The target is the preprotein translocase subunit SecB from Streptococcus.

Target sequence: MDKPVISLEKYEVDKINFSRTLTNEDKENGEAFDVSFSGGLTEDEKNGKVTISVTCIDKETFRKATVTVSGYFLINDTENIKEFLIVNGSAIIFPYVRSILSMVTSFDSETALLIPTVNILDIMKDKSEPK

Starting binder: EEFIFKFRYHAKDGLVVVIDFAQRLLGRFAEDGDRVNPEDLEIILAFLKALLSILKAKIKDEGEDDEEYEELIEMLEEMIKKLRKLIEERRRRR

This is the structural model for those sequences.
Amino acid sequence: MDKPVISLEKYEVDKINFSRTLTNEDKENGEAFDVSFSGGLTEDEKNGKVTISVTCIDKETFRKATVTVSGYFLINDTENIKEFLIVNGSAIIFPYVRSILSMVTSFDSETALLIPTVNILDIMKDKSEPK
Amino acid sequence: EEFIFKFRYHAKDGLVVVIDFAQRLLGRFAEDGDRVNPEDLEIILAFLKALLSILKAKIKDEGEDDEEYEELIEMLEEMIKKLRKLIEERRRRR
């Protein structure tokens, strides 16, 4: 059985921030979700890193949350490795970011903030489409 | 230990790059589908669906950026359709 192109060795939660204080900038110009991707490869391209940071702002409850997670990957195949790391690496660690954001915003009595997924929205929308 | 190739993408720029790279990978997977583990394809599919949801939420909240986000949405929807077919084909062969 062939090994995957990349495999997750570990992940680290770099940052969890939760606040009920919004700046004026957040109130006026803040977006519900803001996502960033970063990372890198070692010189020998045997190890890779992907970092995803999501900031979520809910103006109705005056909540702001930021979650940053880094994944560290073993590289088993060098073909198209930059594209594969960025796409598959992000895809592998994204659920951790989503889960942590939901958890952090669910500790009090407010409704948790969820990063939307097409699966949830598709289920609601696809109710009218035959399968 | 030291990462010498580095990337950093924010907001729309990050979405454009990730979607472009995904499109390139899917094109290569279609030509040589035996090289990619079906589990990796499912993970990518879930991720593309998440990106699509984020883009649709951003269009709902934003005005003038709708044209660029709409183009990205169309690209994602087309990629998701192609990826579902590829996954189905790989399941039939196994």

All structures and binding outcomes here are computed predictions, and none has been measured.

What does E1→S/V18→M do to the starting binder? Its E1 grazes target T42, and V18, in the first helix, rests against target F37. The design scores above the start and becomes the working design. S1 remains peripheral, while M18 touches target F37, I86 and V87. The longer side chain probably fills this hydrophobic patch better, though neither mutation is tested alone.

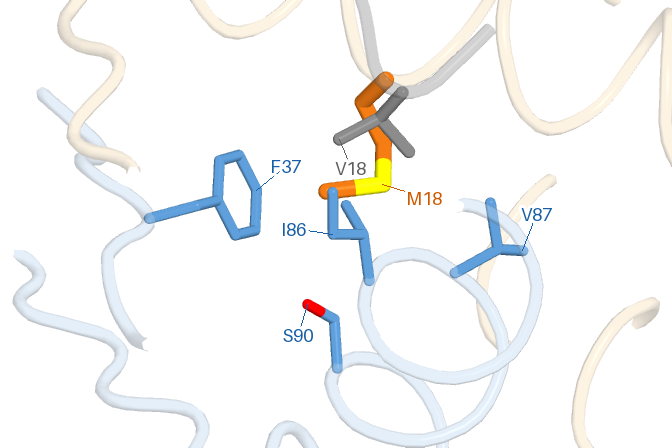
V18→M beside target F37, I86, V87 and S90, with the old side chain gray, the new one orange and the target blue. These views use one predicted model apiece and draw its polar contacts as dashes; some don't hold up in repeat predictions, and the text doesn't count them.

How does V36→L/L51→Y fare? Loop residue V36 leans on target F84, and L51, in the second helix, just reaches target F37. It ranks far worse than the working design, with no reliable binding arrangement. Both replacements are bulkier, so crowding is plausible.

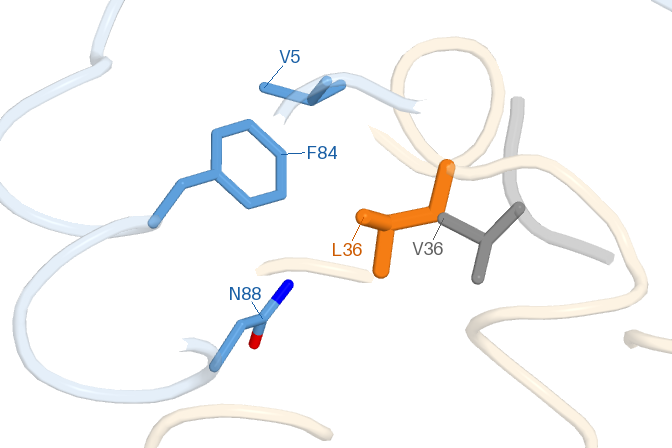
V36→L near target V5, F84 and N88.

What follows from F7→Y/F47→A? In the binder's strand, F7 lies along target F37 through G40 and I86, with a backbone hydrogen bond to G39. In the second helix, F47 meets target F37, S90, A91 and F94. Predicted binding is far weaker, and the model cannot settle on a complex. Alanine may leave a cavity, and tyrosine's hydroxyl may fit poorly.

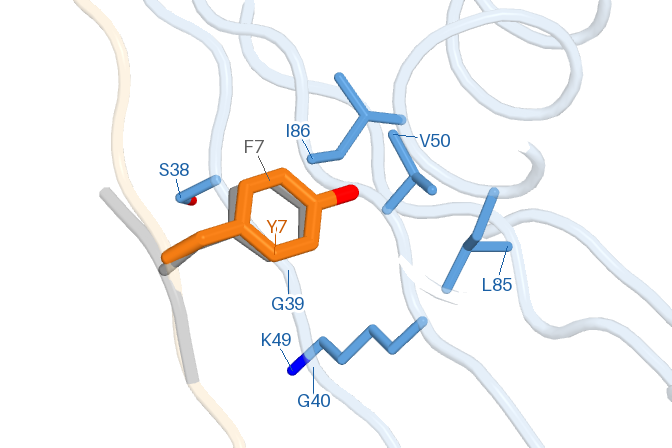
F7→Y near target S38, G39, G40 and I86.

Where does F3→W/F7→V/S53→V lead? Loop residue F3 covers target G40, L41, T42, G48, K49 and Y72, F7 lines the target's strand, and S53, in the second helix, touches target T117 and hydrogen-bonds to the P116 backbone. The design scores far below the working one. W3 retains every neighbor, but V7 keeps only target G39, and V53 has no lasting contact. The missing ring at 7 and hydroxyl at 53 are the likelier costs.

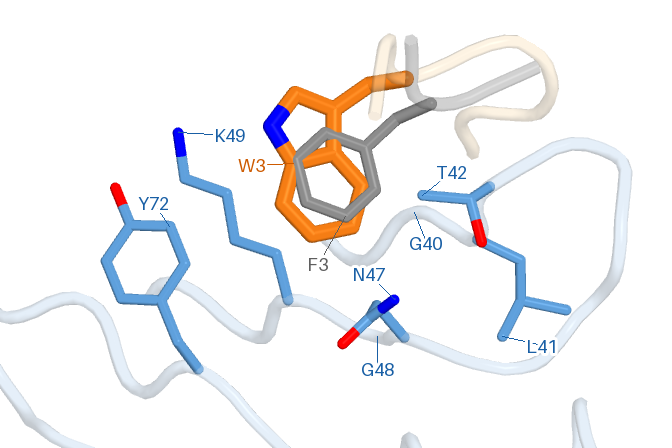
F3→W among target G40, L41, T42, K49 and Y72.

What about E2→K/A22→F? Loop residue E2 brushes target L41, T42 and E43, while A22, in the first helix, sits against target V87. The pair is predicted to impair binding severely, leaving no dependable placement. A ring may not fit where alanine did, although the charge reversal could contribute.

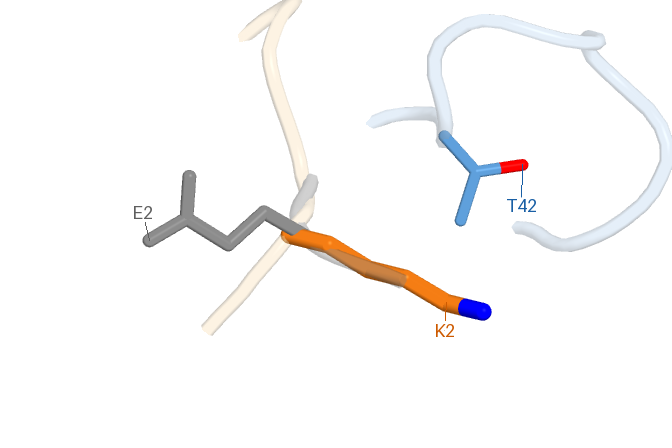
E2→K beside target T42.

How does the binder respond to F3→R/R24→E? F3 occupies its patch by target L41 and Y72, and R24, in the first helix, forms a salt bridge with target E83. It ranks far worse, and no convincing complex emerges. Losing the ring and facing an acid with another acid could both hurt.

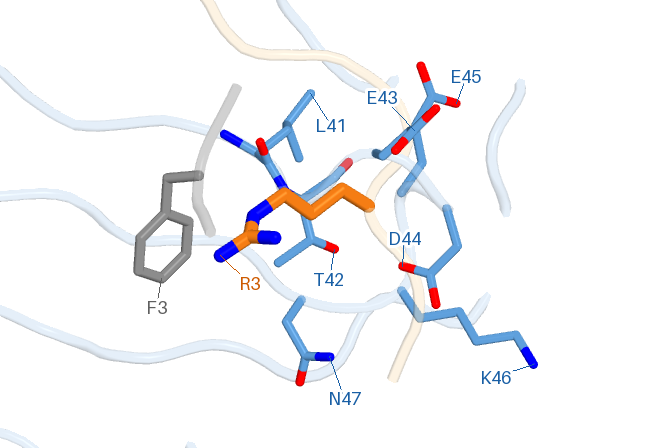
F3→R overlaid on the working design's pose, near target L41, T42 and E43.

And F3→R/F29→K? The same F3 mutation now accompanies one at F29, a first-helix residue touching target F84. Predicted binding is weaker than the working design's. R3 reaches only target G40 and L41, and K29 hardly meets F84. Flexible, charged side chains seem to cover these surfaces less well than rings.

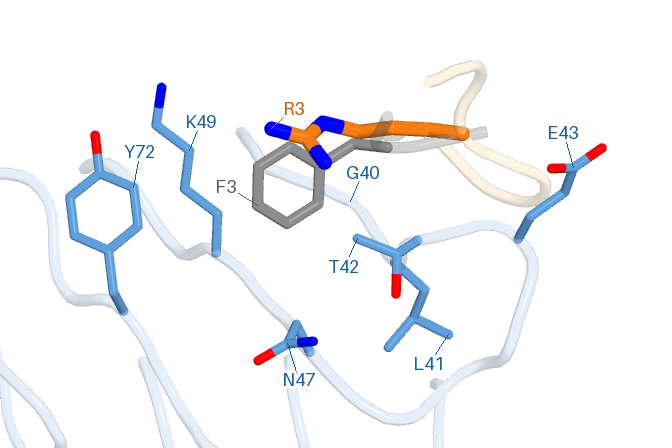
F3→R near target G40, L41, K49 and Y72.

What comes of I4→L/F29→R? Loop residue I4 pairs its backbone with target L41 and touches E43, while F29 rests on target F84. This design ranks worse. L4 keeps the backbone bond but loses target E43, and R29 still touches F84. Binder H10 gains a hydrogen bond to target D34, and binder A57 reaches target P116, so the contacts do not clearly explain the decline.

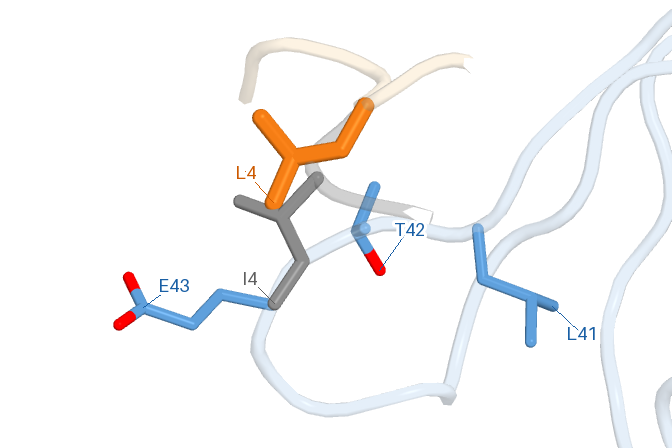
I4→L beside target L41, T42 and E43.

What is the effect of E2→D/L51→E? E2 skims target L41 through E43, and L51 lies at the edge of target F37. Predicted binding is much weaker, with the binder's position uncertain. Since tyrosine at 51 also accompanied a steep fall, leucine may support the binder's hydrophobic core despite its slight target contact.

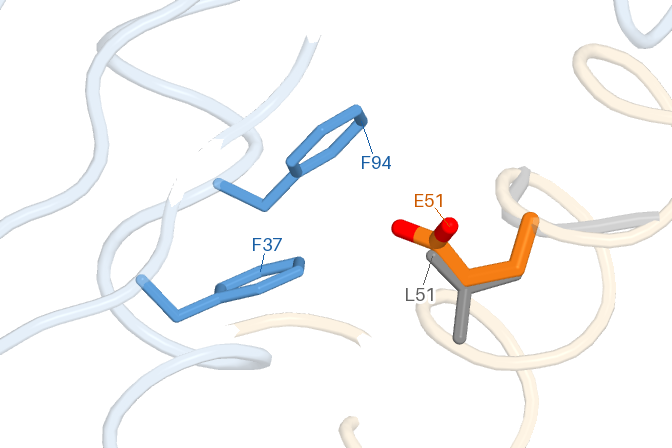
L51→E overlaid on the working design's pose, near target F37 and F94.

How does F3→D/F7→L/D40→Y compare? Both rings lie along the target's strand, while D40, in the second helix, only grazes target P4 and N88. It scores below the working design. Y40 gains target V5 and F84, and L7 touches target G39, K82 and I86. However, D3 disengages, binder I4 and F5 lose their backbone bonds to target L41, and binder R35 loses its salt bridge to target D77. Loosening the binder's N-terminal end apparently outweighs the gains.

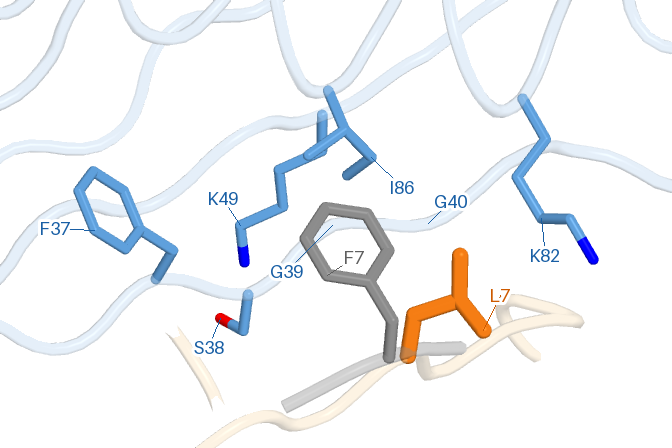
F7→L near target F37, G39, K82 and I86.

What happens with Y9→V/M18→H? Strand residue Y9 pairs its backbone with target F37, and M18 contacts target F37, I86 and V87. The mutations are predicted to impair binding greatly, and no trustworthy complex forms. Histidine may be too polar for that patch, or valine too small at 9.

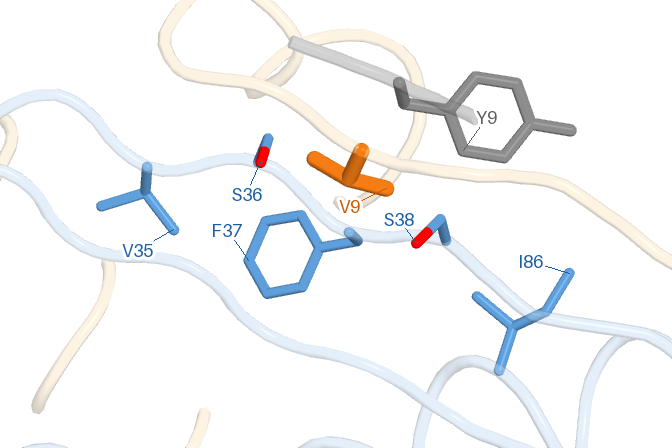
Y9→V overlaid on the working design's pose, near target S36, F37 and I86.

What does F5→G/F21→L bring? Loop residue F5 touches target G40, L41, K82 and I86 and bonds to the L41 backbone, while F21, in the first helix, meets target E83 and I86. Predicted binding is stronger, and this becomes the working design. G5 trades the old contacts for a backbone hydrogen bond to target K82, and L21 keeps both neighbors. Binder Y9 now rests on target F37, and binder R28 forms a salt bridge with target E83. Less bulk may let the surrounding residues settle closer.

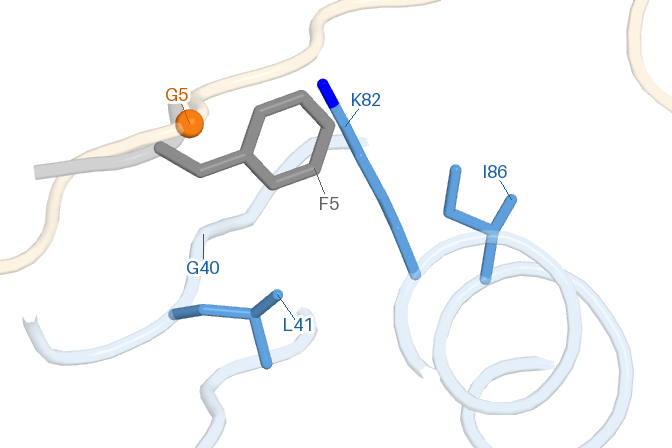
F5→G near target G40, L41, K82 and I86.

Where does L25→V/I54→L land? L25, in the first helix, touches target F84 and V87, and I54, in the second, touches target V35, F94 and I115. It ranks far worse than the new working design. V25 exchanges target F84 for E83, and L54 exchanges target V35 for F33. Despite some gains elsewhere, binder F7 slips off target F37 and S38, and binder G5 loses its bond to target K82. Side-chain shape appears to matter for seating the whole binder.

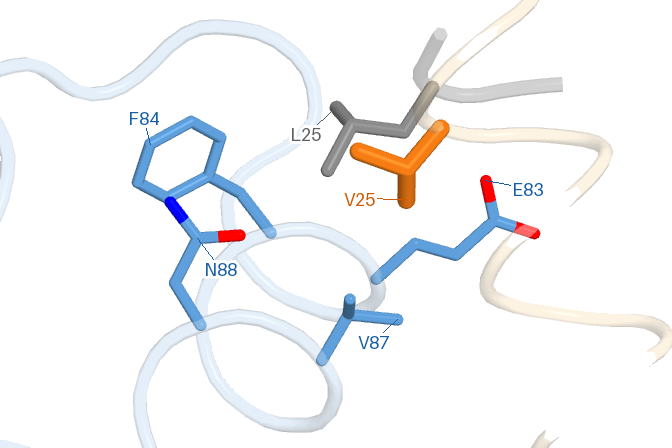
L25→V near target E83, F84, V87 and N88.

What results from F3→Y/F7→E? F3 covers the patch by target Y72, and F7 touches target F37 through G39, K82 and I86. Predicted binding is weaker. Y3 preserves its contacts, whereas E7 keeps only the backbone bond to target G39. Binder G5 also loses target K82, and binder L21 loses target I86. A charge replacing the ring at 7 is the likelier cause.

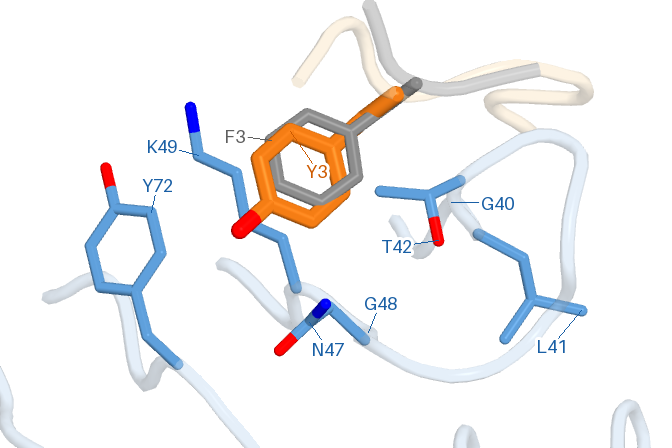
F3→Y among target G40, L41, T42, K49 and Y72.

How does F29→Y/A50→S/K58→N turn out? F29 touches target F84. In the second helix, A50 touches target F94, and K58 makes a salt bridge with target E31 and a hydrogen bond to the F33 backbone. The design ranks better and takes over as the working design. Y29 and S50 keep their partners, while N58 hydrogen-bonds to target E31 and the backbones of A32 and F33. Binder Y69 also bonds to target E31, and binder I54 reaches target F33. This network plausibly explains the gain, though the mutations are not separated.

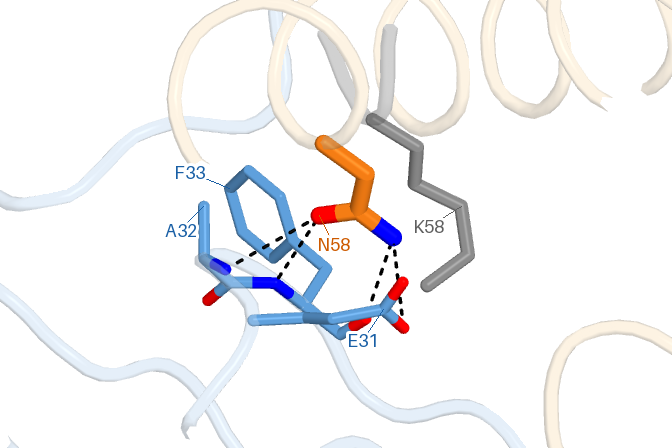
K58→N beside target E31, A32 and F33.

What does F3→W/R84→K do? F3 still occupies its patch, and R84, in the third helix, touches target I120. The design scores about level with the working one, which is kept. W3 holds the same contacts, K84 lets go of target I120, and binder R28 loses its salt bridge to target E83. Position 3 seems to tolerate a larger ring, and the contact at 84 appears minor.

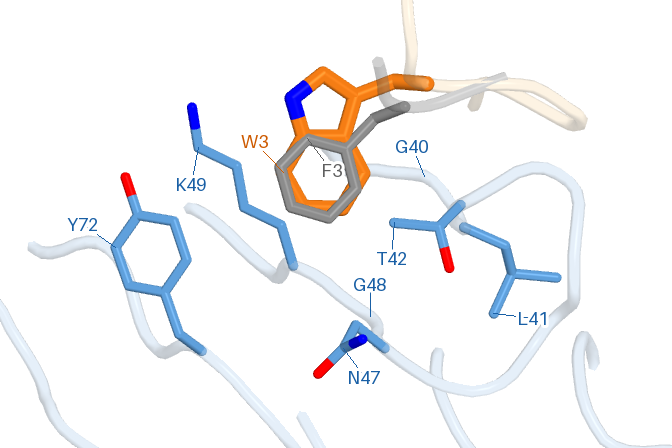
F3→W among target G40, L41, T42, K49 and Y72.

What about F7→V/Y9→M? These strand residues both touch target F37 and I86, and their backbones pair with target G39 and F37, respectively. The change is predicted to impair binding. M9 preserves its contacts, but V7 retains only its backbone bond, and binder G5 and L21 again lose target K82 and I86. Backbone pairing at 7 evidently needs side-chain support.

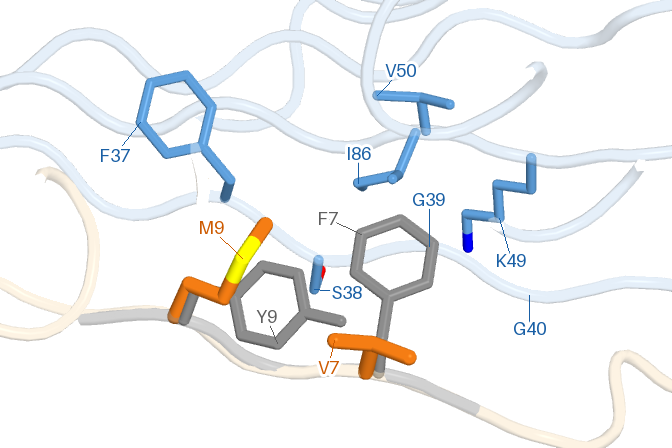
F7→V/Y9→M near target F37, S38, G39 and I86.

How does F47→I/K49→R/E62→Q perform? Along the second helix, F47 meets target F37, S90, A91 and F94, K49 touches target T117 and V118, and E62 sits near the like-charged target E31. It scores far below the working design, with no well-defined complex. As with alanine earlier, losing the ring at 47 is the leading suspect, though unproven.

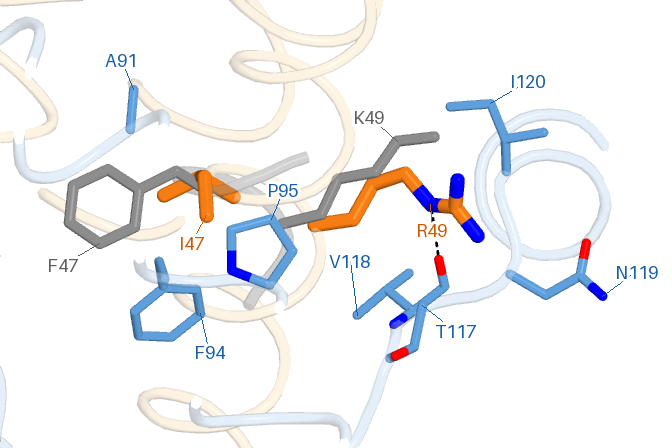
F47→I/K49→R near target A91, F94, T117 and V118.

And F3→L/F7→E/I80→L? F3 and F7 line the target's strand, and I80, in the third helix, touches target I120. Predicted binding is weaker. L3 reaches only target L41 and K49, E7 keeps just its backbone bond, and L80 disengages. Binder Y9 and L21 both lose target I86, so thinner hydrophobic coverage probably accounts for the drop.

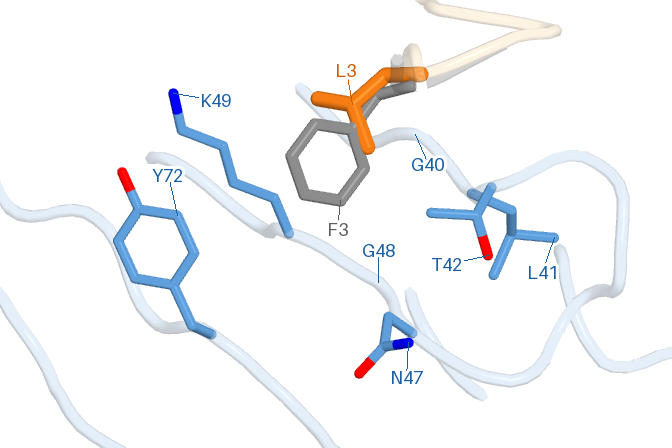
F3→L near target G40, L41, K49 and Y72.

The best design overall carries E1→S/F5→G/V18→M/F21→L/F29→Y/A50→S/K58→N. It ranks far better than the start, and its interface is predicted with confidence.

Final binder: SEFIGKFRYHAKDGLVVMIDLAQRLLGRYAEDGDRVNPEDLEIILAFLKSLLSILKANIKDEGEDDEEYEELIEMLEEMIKKLRKLIEERRRRR

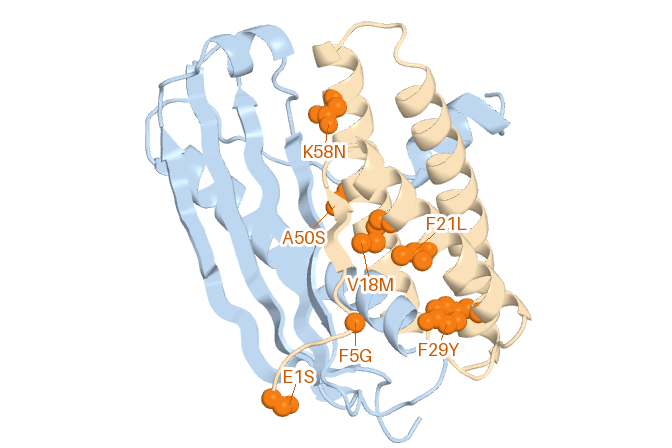
The whole final complex, with the target pale blue, the binder pale orange and side chains that differ from the start as orange spheres.

What does SecB want from a binder? The predictions favor backbone pairing along target V35 through L41, supported by an aromatic ring at binder position 3 and phenylalanine at 7. They favor hydrophobic coverage of target F37, F84, I86, V87 and F94 by binder M18, L25, F47 and I54, with a ring at 29. Smaller residues at binder 5 and 21 do well together. Around the edges, the favored design places arginines opposite target E83, S53 against the target P116 backbone, and N58 and Y69 beside target E31.

Because every mutation comes with others, these preferences remain inferences. The predictions argue against charged side chains at binder 3, 7, 29 and 51, smaller ones at 7, 25 and 47, added bulk at 22, 36 and 51, and an acid facing target E83.